# A minibinder along a strand of an NB-ARC domain-containing protein

The starting design is a 65-residue minibinder that lays one strand and one helix against an NB-ARC domain-containing protein from lamiids. Every structure and effect described here comes from a model that predicts and rates the interface, and none is measured.

The target, possibly a single domain of the protein: MGTLEKLPNLRRLGLHLESFLGQEMICHSMGFPQLKHLWLEDLGDLKQWKVDEGAIPKLSSLRIEYCEKLEMIPDGLRYVTTLKEVSLAGMPEEFNNRVRIVNGKQGQDYHKISHVPSINIRSEWSS

The starting design: MSKKLIFEDKDFGMKIYYNKEKDVVELYGYKYGIFMEFEKIDAKRLKKVIEAYKEFVIENILENQ

The predicted pose of the binder on its target:
Amino acid sequence: MGTLEKLPNLRRLGLHLESFLGQEMICHSMGFPQLKHLWLEDLGDLKQWKVDEGAIPKLSSLRIEYCEKLEMIPDGLRYVTTLKEVSLAGMPEEFNNRVRIVNGKQGQDYHKISHVPSINIRSEWSS
Amino acid sequence: MSKKLIFEDKDFGMKIYYNKEKDVVELYGYKYGIFMEFEKIDAKRLKKVIEAYKEFVIENILENQ
């Protein structure tokens, strides 16, 4: 994320379509220190998103939509205790099943956001 | 209605507005689908924001990471 994640006053960030063409996105420790809202949409080549412990420490709202190759939510979200809302839409069903409870069993990634009061997962791509 | 354009760079597809109602600075990277909102910032910080946006575009879009 380079110099962008070091900006001290960035509160809301939206990355859509051609805004990030890499396969891996990394939010480093102490990066995005004041970021409260993050929206990732239609990042068609993104496969891995990593969040280091101490990154995005004030994030309140996370929205991920139509990132068809993204494999999982980052483990580091478990450390983002300020997170109040996670919204997923148009994500692969395999991705969704990792973060929800299926047949009474927690998905592999559920623990990463189990502290979040509001989790909305919509599997419809034309919602 | 209460937004004032304060900077534009057409080559990088960027417009920056001051939003009076929210007392924030908004950056629209309209060529690339980028949106940023900053707490009220002064001219020195605005220059840093512009530089960071251009670096981001070069590294993450133009260079095809």
């Amino acid at each position: 994320m380079g110099t962008l994640e070091k900006l001290p006053n960035l509160r809301r960030l939206g990355l859509h379509l051609e805004s990030f063409l890499g396969q891996e996105m990394i939010c480093h420790s102490m990066g995005f220190p004041q970021l409260k809202h993050l929206w990732l949409e239609d990042l068609g080549d993104l496969k891995q998103w990593k969040v280091d412990e101490g990154a995005i420490p004030k994030l309140s709202s996370l929205r991920i939509e139509y990132c068809e190759k993204l494999e999982m939510i980052p483990d580091g979200l478990r450390y983002v205790t300020t997170l109040k809302e996670v919204s997923l839409a148009g994500m692969p069903e395999e991705f969704n099943n990792r973060v929800r409870i299926v047949n009474g069993k927690q998905g592999q990634d559920y623990h990463k956001i189990s502290h979040v009061p509001s989790i909305n997962i919509r599997s419809e791509w034309s919602s | 209605m209460s937004k004032k354009l304060i900077f534009e760079d057409k080559d990088f597809g960027m417009k920056i507005y001051y939003n009076k109602e929210k007392d924030v600075v908004e950056l629209y990277g309209y060529k690339y689908g980028i949106f940023m909102e900053f707490e009220k910032i002064d001219a020195k910080r605005l220059k840093k924001v512009i530089e960071a946006y251009k670096e981001f575009v070069i590294e993450n879009i133009l260079e095809n990471q």

The binder's fourth strand and its flanking loops, from Y32 to E39, form backbone hydrogen bonds along the target between N9 and S19. Binder I34, M36 and F38 pack against target leucines, while binder E37 forms a salt bridge with target R12. From the binder's helix, E55 hydrogen-bonds to target T3, F56 rests among target M1, L4, L15 and F20, and N60, I61 and N64 meet the target loop around L21.

## The paired strands and their surroundings

The first variant combines K40D and R45Q, and it scores above the starting design. In a binder loop, K40 only grazes target N9, whereas D40 makes a backbone hydrogen bond to it. On the helix, Q45 keeps the arginine's hydrogen bond to target N9 but not its packing. The added bond may help, although neither mutation is tested alone. Both are carried forward.

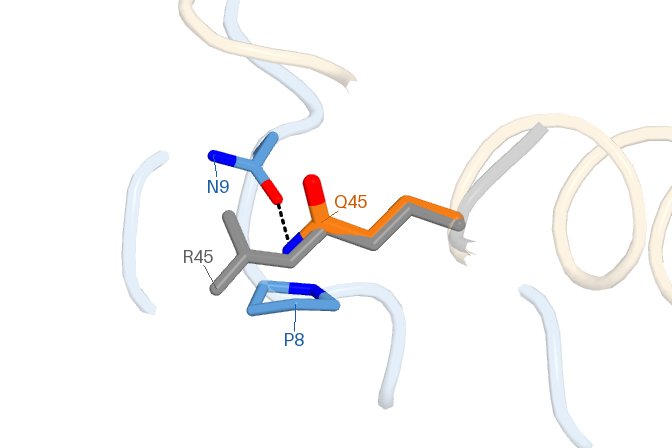
R45Q beside target P8 and N9, with the old side chain in gray, the new one in orange and target residues in blue. The close-ups each come from a single predicted structure, whose polar contacts are dashed; the discussion ignores those that don't recur across predictions.

With F38Y, the predicted effect is strongly negative. On the binder strand, F38 packs against target L7, N9 and L10, and tyrosine loses the L7 contact. Hydrogen bonds from binder E39 to target N9 and from binder E55 to target T3 also go, though binder A52 gains one to T3. The extra hydroxyl probably fits poorly beside the leucines and shifts its neighbours.

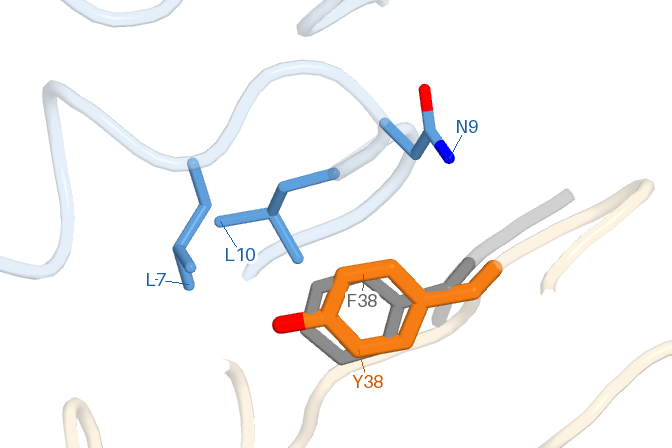
F38Y with target L7, N9 and L10.

K15R scores about level with the best design so far and is not kept. This position lies on the binder's second strand, where neither side chain makes lasting contact with the target.

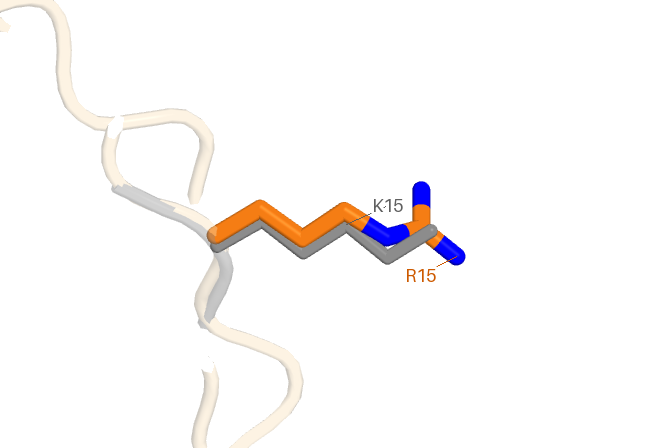
K15R, with no target residue near enough to be drawn.

The G33L variant is expected to be a weaker binder. Leucine keeps this strand position's backbone bond to target H16 and adds packing against target H16 and L17. However, binder Y32, E55 and N60 lose hydrogen bonds to the backbone of target S19, T3 and L21, respectively. Making room for a side chain here seems to cost more than the new packing returns.

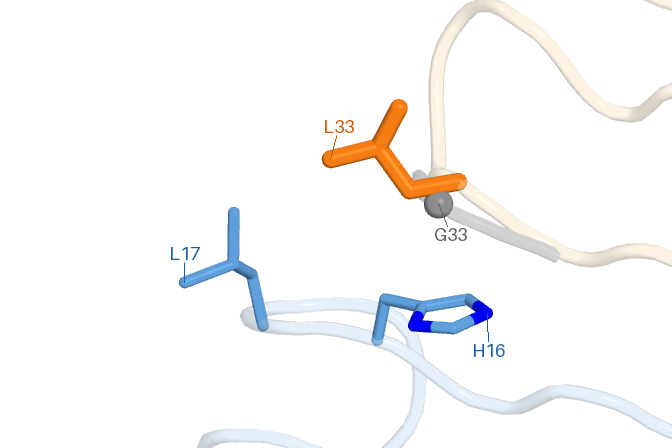
G33L next to target H16 and L17.

Together, Y32R and M36R score far below the best design so far. Beforehand, binder loop residue Y32 bonds to the backbone of target S19, and M36 on the strand lies against target L4, L10 and L13. The variant cannot be placed reliably, so its contacts are unknown. Burying a charge among leucines is a plausible cause, but the two mutations cannot be separated.

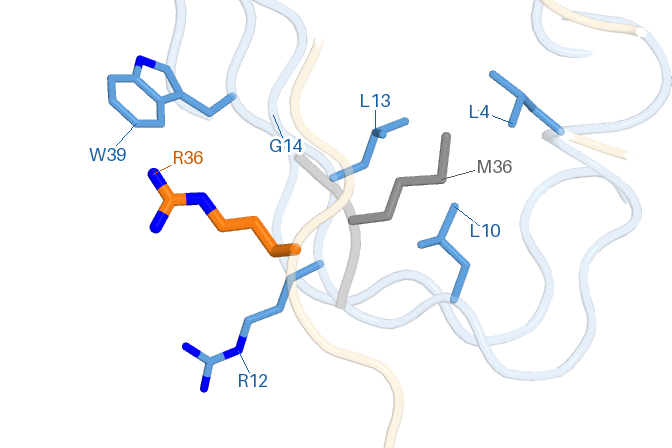
M36R with target L4, L10, R12, L13, G14 and W39.

Pairing Y32N with E37W has a large negative predicted effect. Binder N32 retains the backbone bond to target S19. On the strand, W37 keeps its backbone bonds and still lies against target R12, but the glutamate's salt bridges to target R11 and R12 disappear, as do binder E55's hydrogen bonds to target T3. Lost charge pairing is a likely contributor, although Y32N may share the blame.

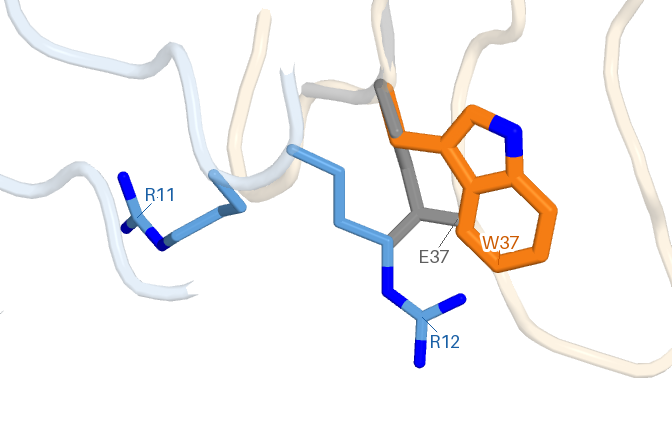
E37W beside target R11 and R12.

## Where strand and helix meet the target

F35Y with F56Y leaves the prediction essentially unchanged, and the pair is not kept. On the binder strand, Y35 holds its backbone bond to target G14 and leans on target R12. On the helix, Y56 keeps target L4, gives up packing with M1, L15 and F20, and hydrogen-bonds to the backbone of S19. Binder E55 also loses its bonds to target T3. The gains and losses may roughly cancel.

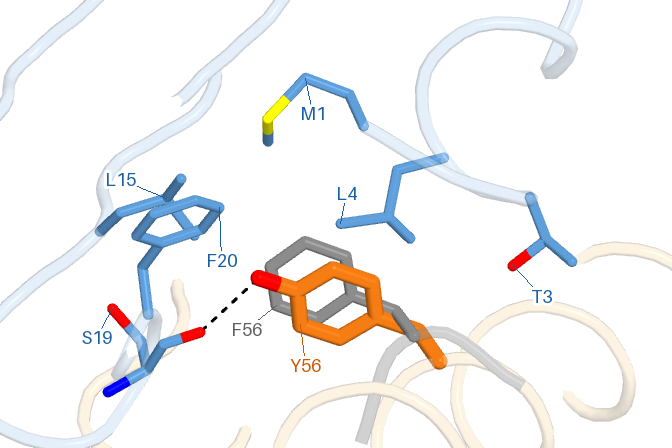
F56Y among target M1, T3, L4, L15, S19 and F20.

The variant carrying E39H and F56L scores below the best design so far. In the binder loop, H39 preserves the backbone bonds to target N9 but loses the salt bridge to target R11. The smaller L56 hardly reaches the hydrophobic patch that phenylalanine covers, and binder N60 loses its backbone bond to target L21. Either mutation could account for the drop.

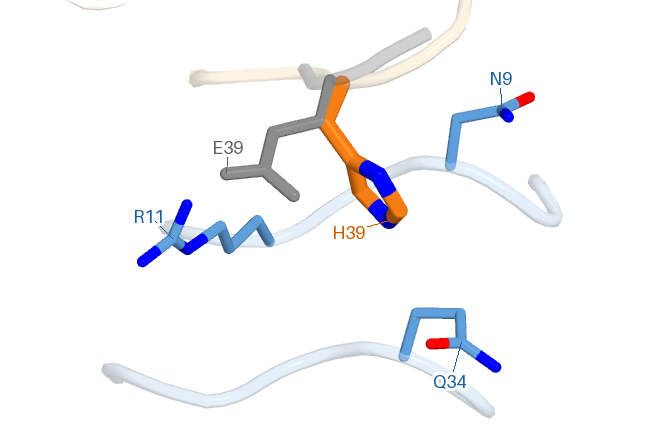
E39H with target N9, R11 and Q34.

N64K is expected to give a stronger binder, and it joins K40D and R45Q in the best design so far. Near the end of the binder helix, asparagine and lysine both rest against target L21, while binder Q45 loses its hydrogen bond to target N9. These contacts do not explain the gain.

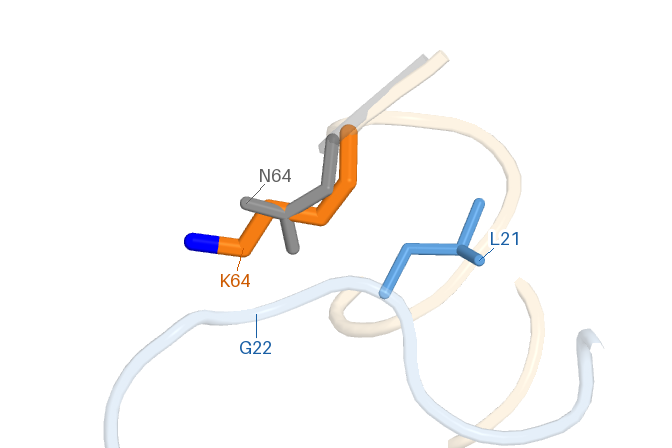
N64K near target L21 and G22.

On its own, F56L scores far below the new best design. Packing against target M1, L4, L15 and F20 gives way to a glancing contact with target S19, and binder N60 again loses its backbone bond to target L21. Being hydrophobic is apparently not enough here, since leucine lacks the reach and broad face of an aromatic ring.

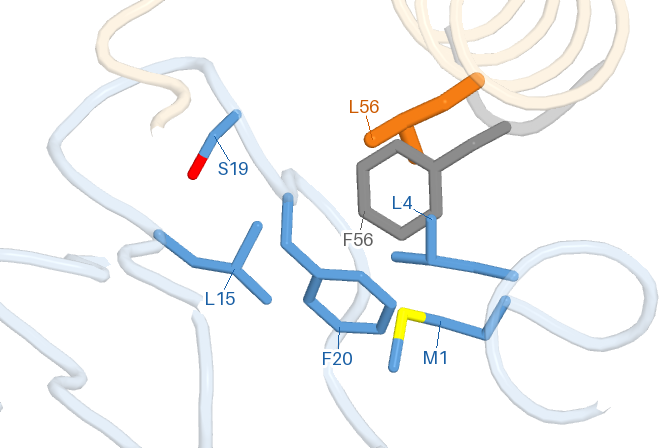
F56L among target M1, L4, L15, S19 and F20.

For E37F combined with K64S, the predicted effect is strongly negative. Binder F37 maintains the strand pairing but cannot form a salt bridge with target R12, and the short S64 scarcely reaches target L21. A new salt bridge from binder D40 to target R11 does not make up the difference. Both aromatic replacements of E37 accompany large drops, which suggests that its charge matters, though neither is tested alone.

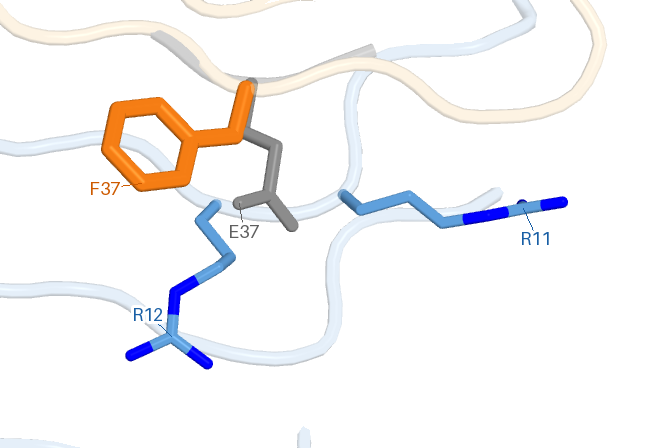
E37F beside target R11 and R12.

E39D and I41V together have a neutral predicted effect and are not carried forward. In the binder loop, D39 reproduces the glutamate's backbone bonds to target N9 and its salt bridge to target R11. Binder position 41 only brushes target N9 with either side chain. The shorter acid seems able to do the same job.

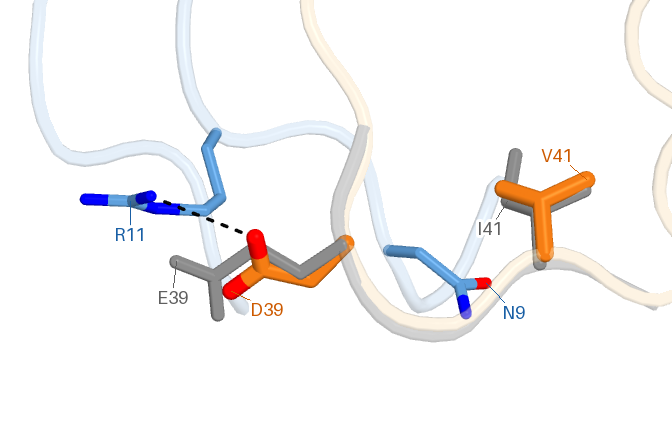
E39D and I41V with target N9 and R11.

F38A scores below the best design so far. Alanine gives up the ring's packing against target L7, N9 and L10, and nearby binder M36 loses contact with target L13. The drop is smaller than with tyrosine, so this site may tolerate a gap more easily than an added hydroxyl.

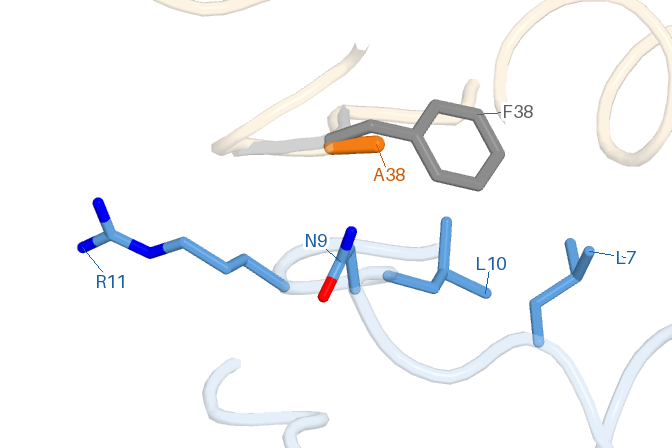
F38A with target L7, N9, L10 and R11.

K3L makes no appreciable difference to the prediction and is left behind. On the binder's first strand, neither lysine nor leucine steadily engages the target.

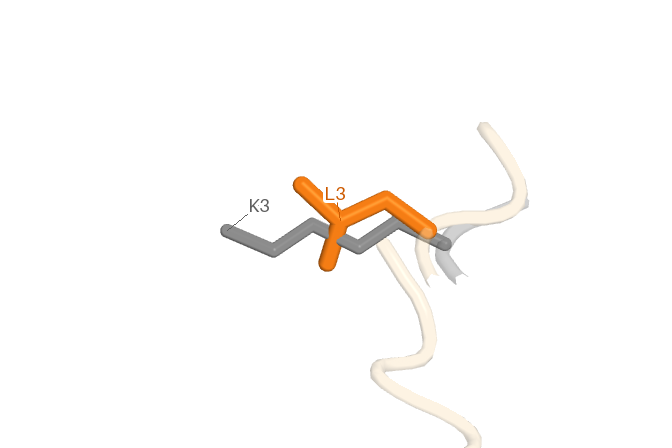
K3L, with no target residue close enough to show.

## The helix face from target T3 to L21

With E55K, the design is expected to be a weaker binder. The glutamate accepts hydrogen bonds from both the side chain and the backbone of target T3. Lysine still touches T3, but its charged amine cannot accept those bonds. Binder V49, A52 and F56 each lose some packing too, suggesting that E55 helps seat the helix.

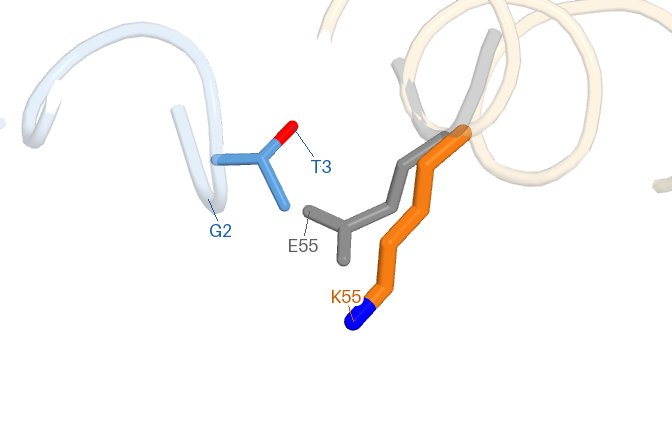
E55K beside target G2 and T3.

The predicted effect of F56S is large and negative. Of the phenylalanine's partners, serine keeps only target L4, while binder V49 and A52 lose contact with target L7 and L4, respectively. As with leucine, a smaller side chain probably leaves the hydrophobic patch poorly covered.

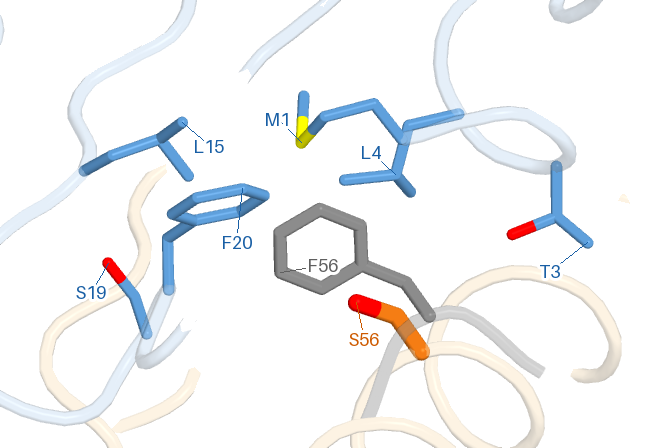
F56S among target M1, T3, L4, L15, S19 and F20.

N60K scores far below the best design so far. Binder N60 packs against target F20 and shares a backbone hydrogen bond with target L21. Lysine loses both and lies against target S19 instead. Binder A52 also leaves target T3 and L4, although binder K64 gains a salt bridge to target E18. The longer side chain appears to displace the helix, which would explain how a side-chain mutation breaks a backbone bond.

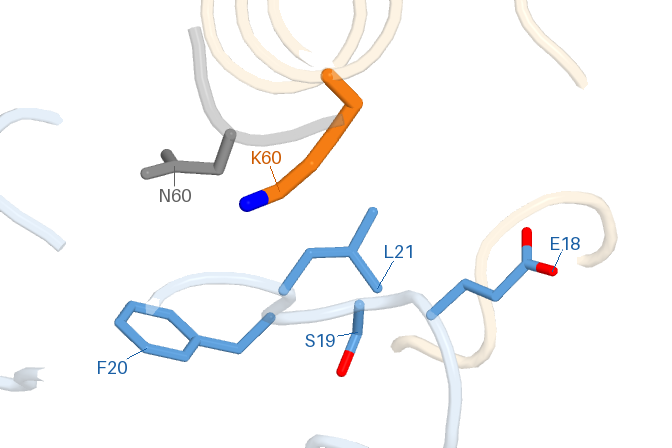
N60K with target E18, S19, F20 and L21, with the old binder laid onto the new pose.

## The whole interface

The best design overall carries K40D, R45Q and N64K. It scores far above the starting design, and its interface is predicted with confidence.

Its sequence: MSKKLIFEDKDFGMKIYYNKEKDVVELYGYKYGIFMEFEDIDAKQLKKVIEAYKEFVIENILEKQ

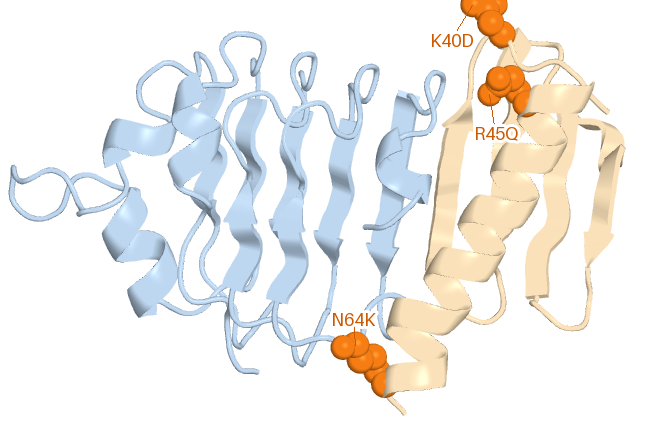
The final complex, with the target in pale blue, the binder in pale orange and side chains that differ from the start as orange spheres.

The predictions favor a binder that pairs its backbone with the target strand and covers the neighbouring leucines with nonpolar side chains at binder positions 34, 36 and 38. Phenylalanine does best of the residues tried at 38, and glycine does better than leucine at 33. Acids at binder 37 and 39 appear to suit target R12 and R11, with either glutamate or aspartate serving at 39.

On the binder helix, the predictions favor a hydrogen-bond acceptor at 55, a large aromatic ring at 56, asparagine at 60 and lysine at 64, along with the pairing of Q45 and loop residue D40. They argue against shrinking the rings at 38 and 56, adding a hydroxyl at 38 or bulk at 33, and placing lysine at 55 or 60. With less certainty, because the mutations come in pairs, they also discourage a charge at 36 and an aromatic residue in place of the acid at 37.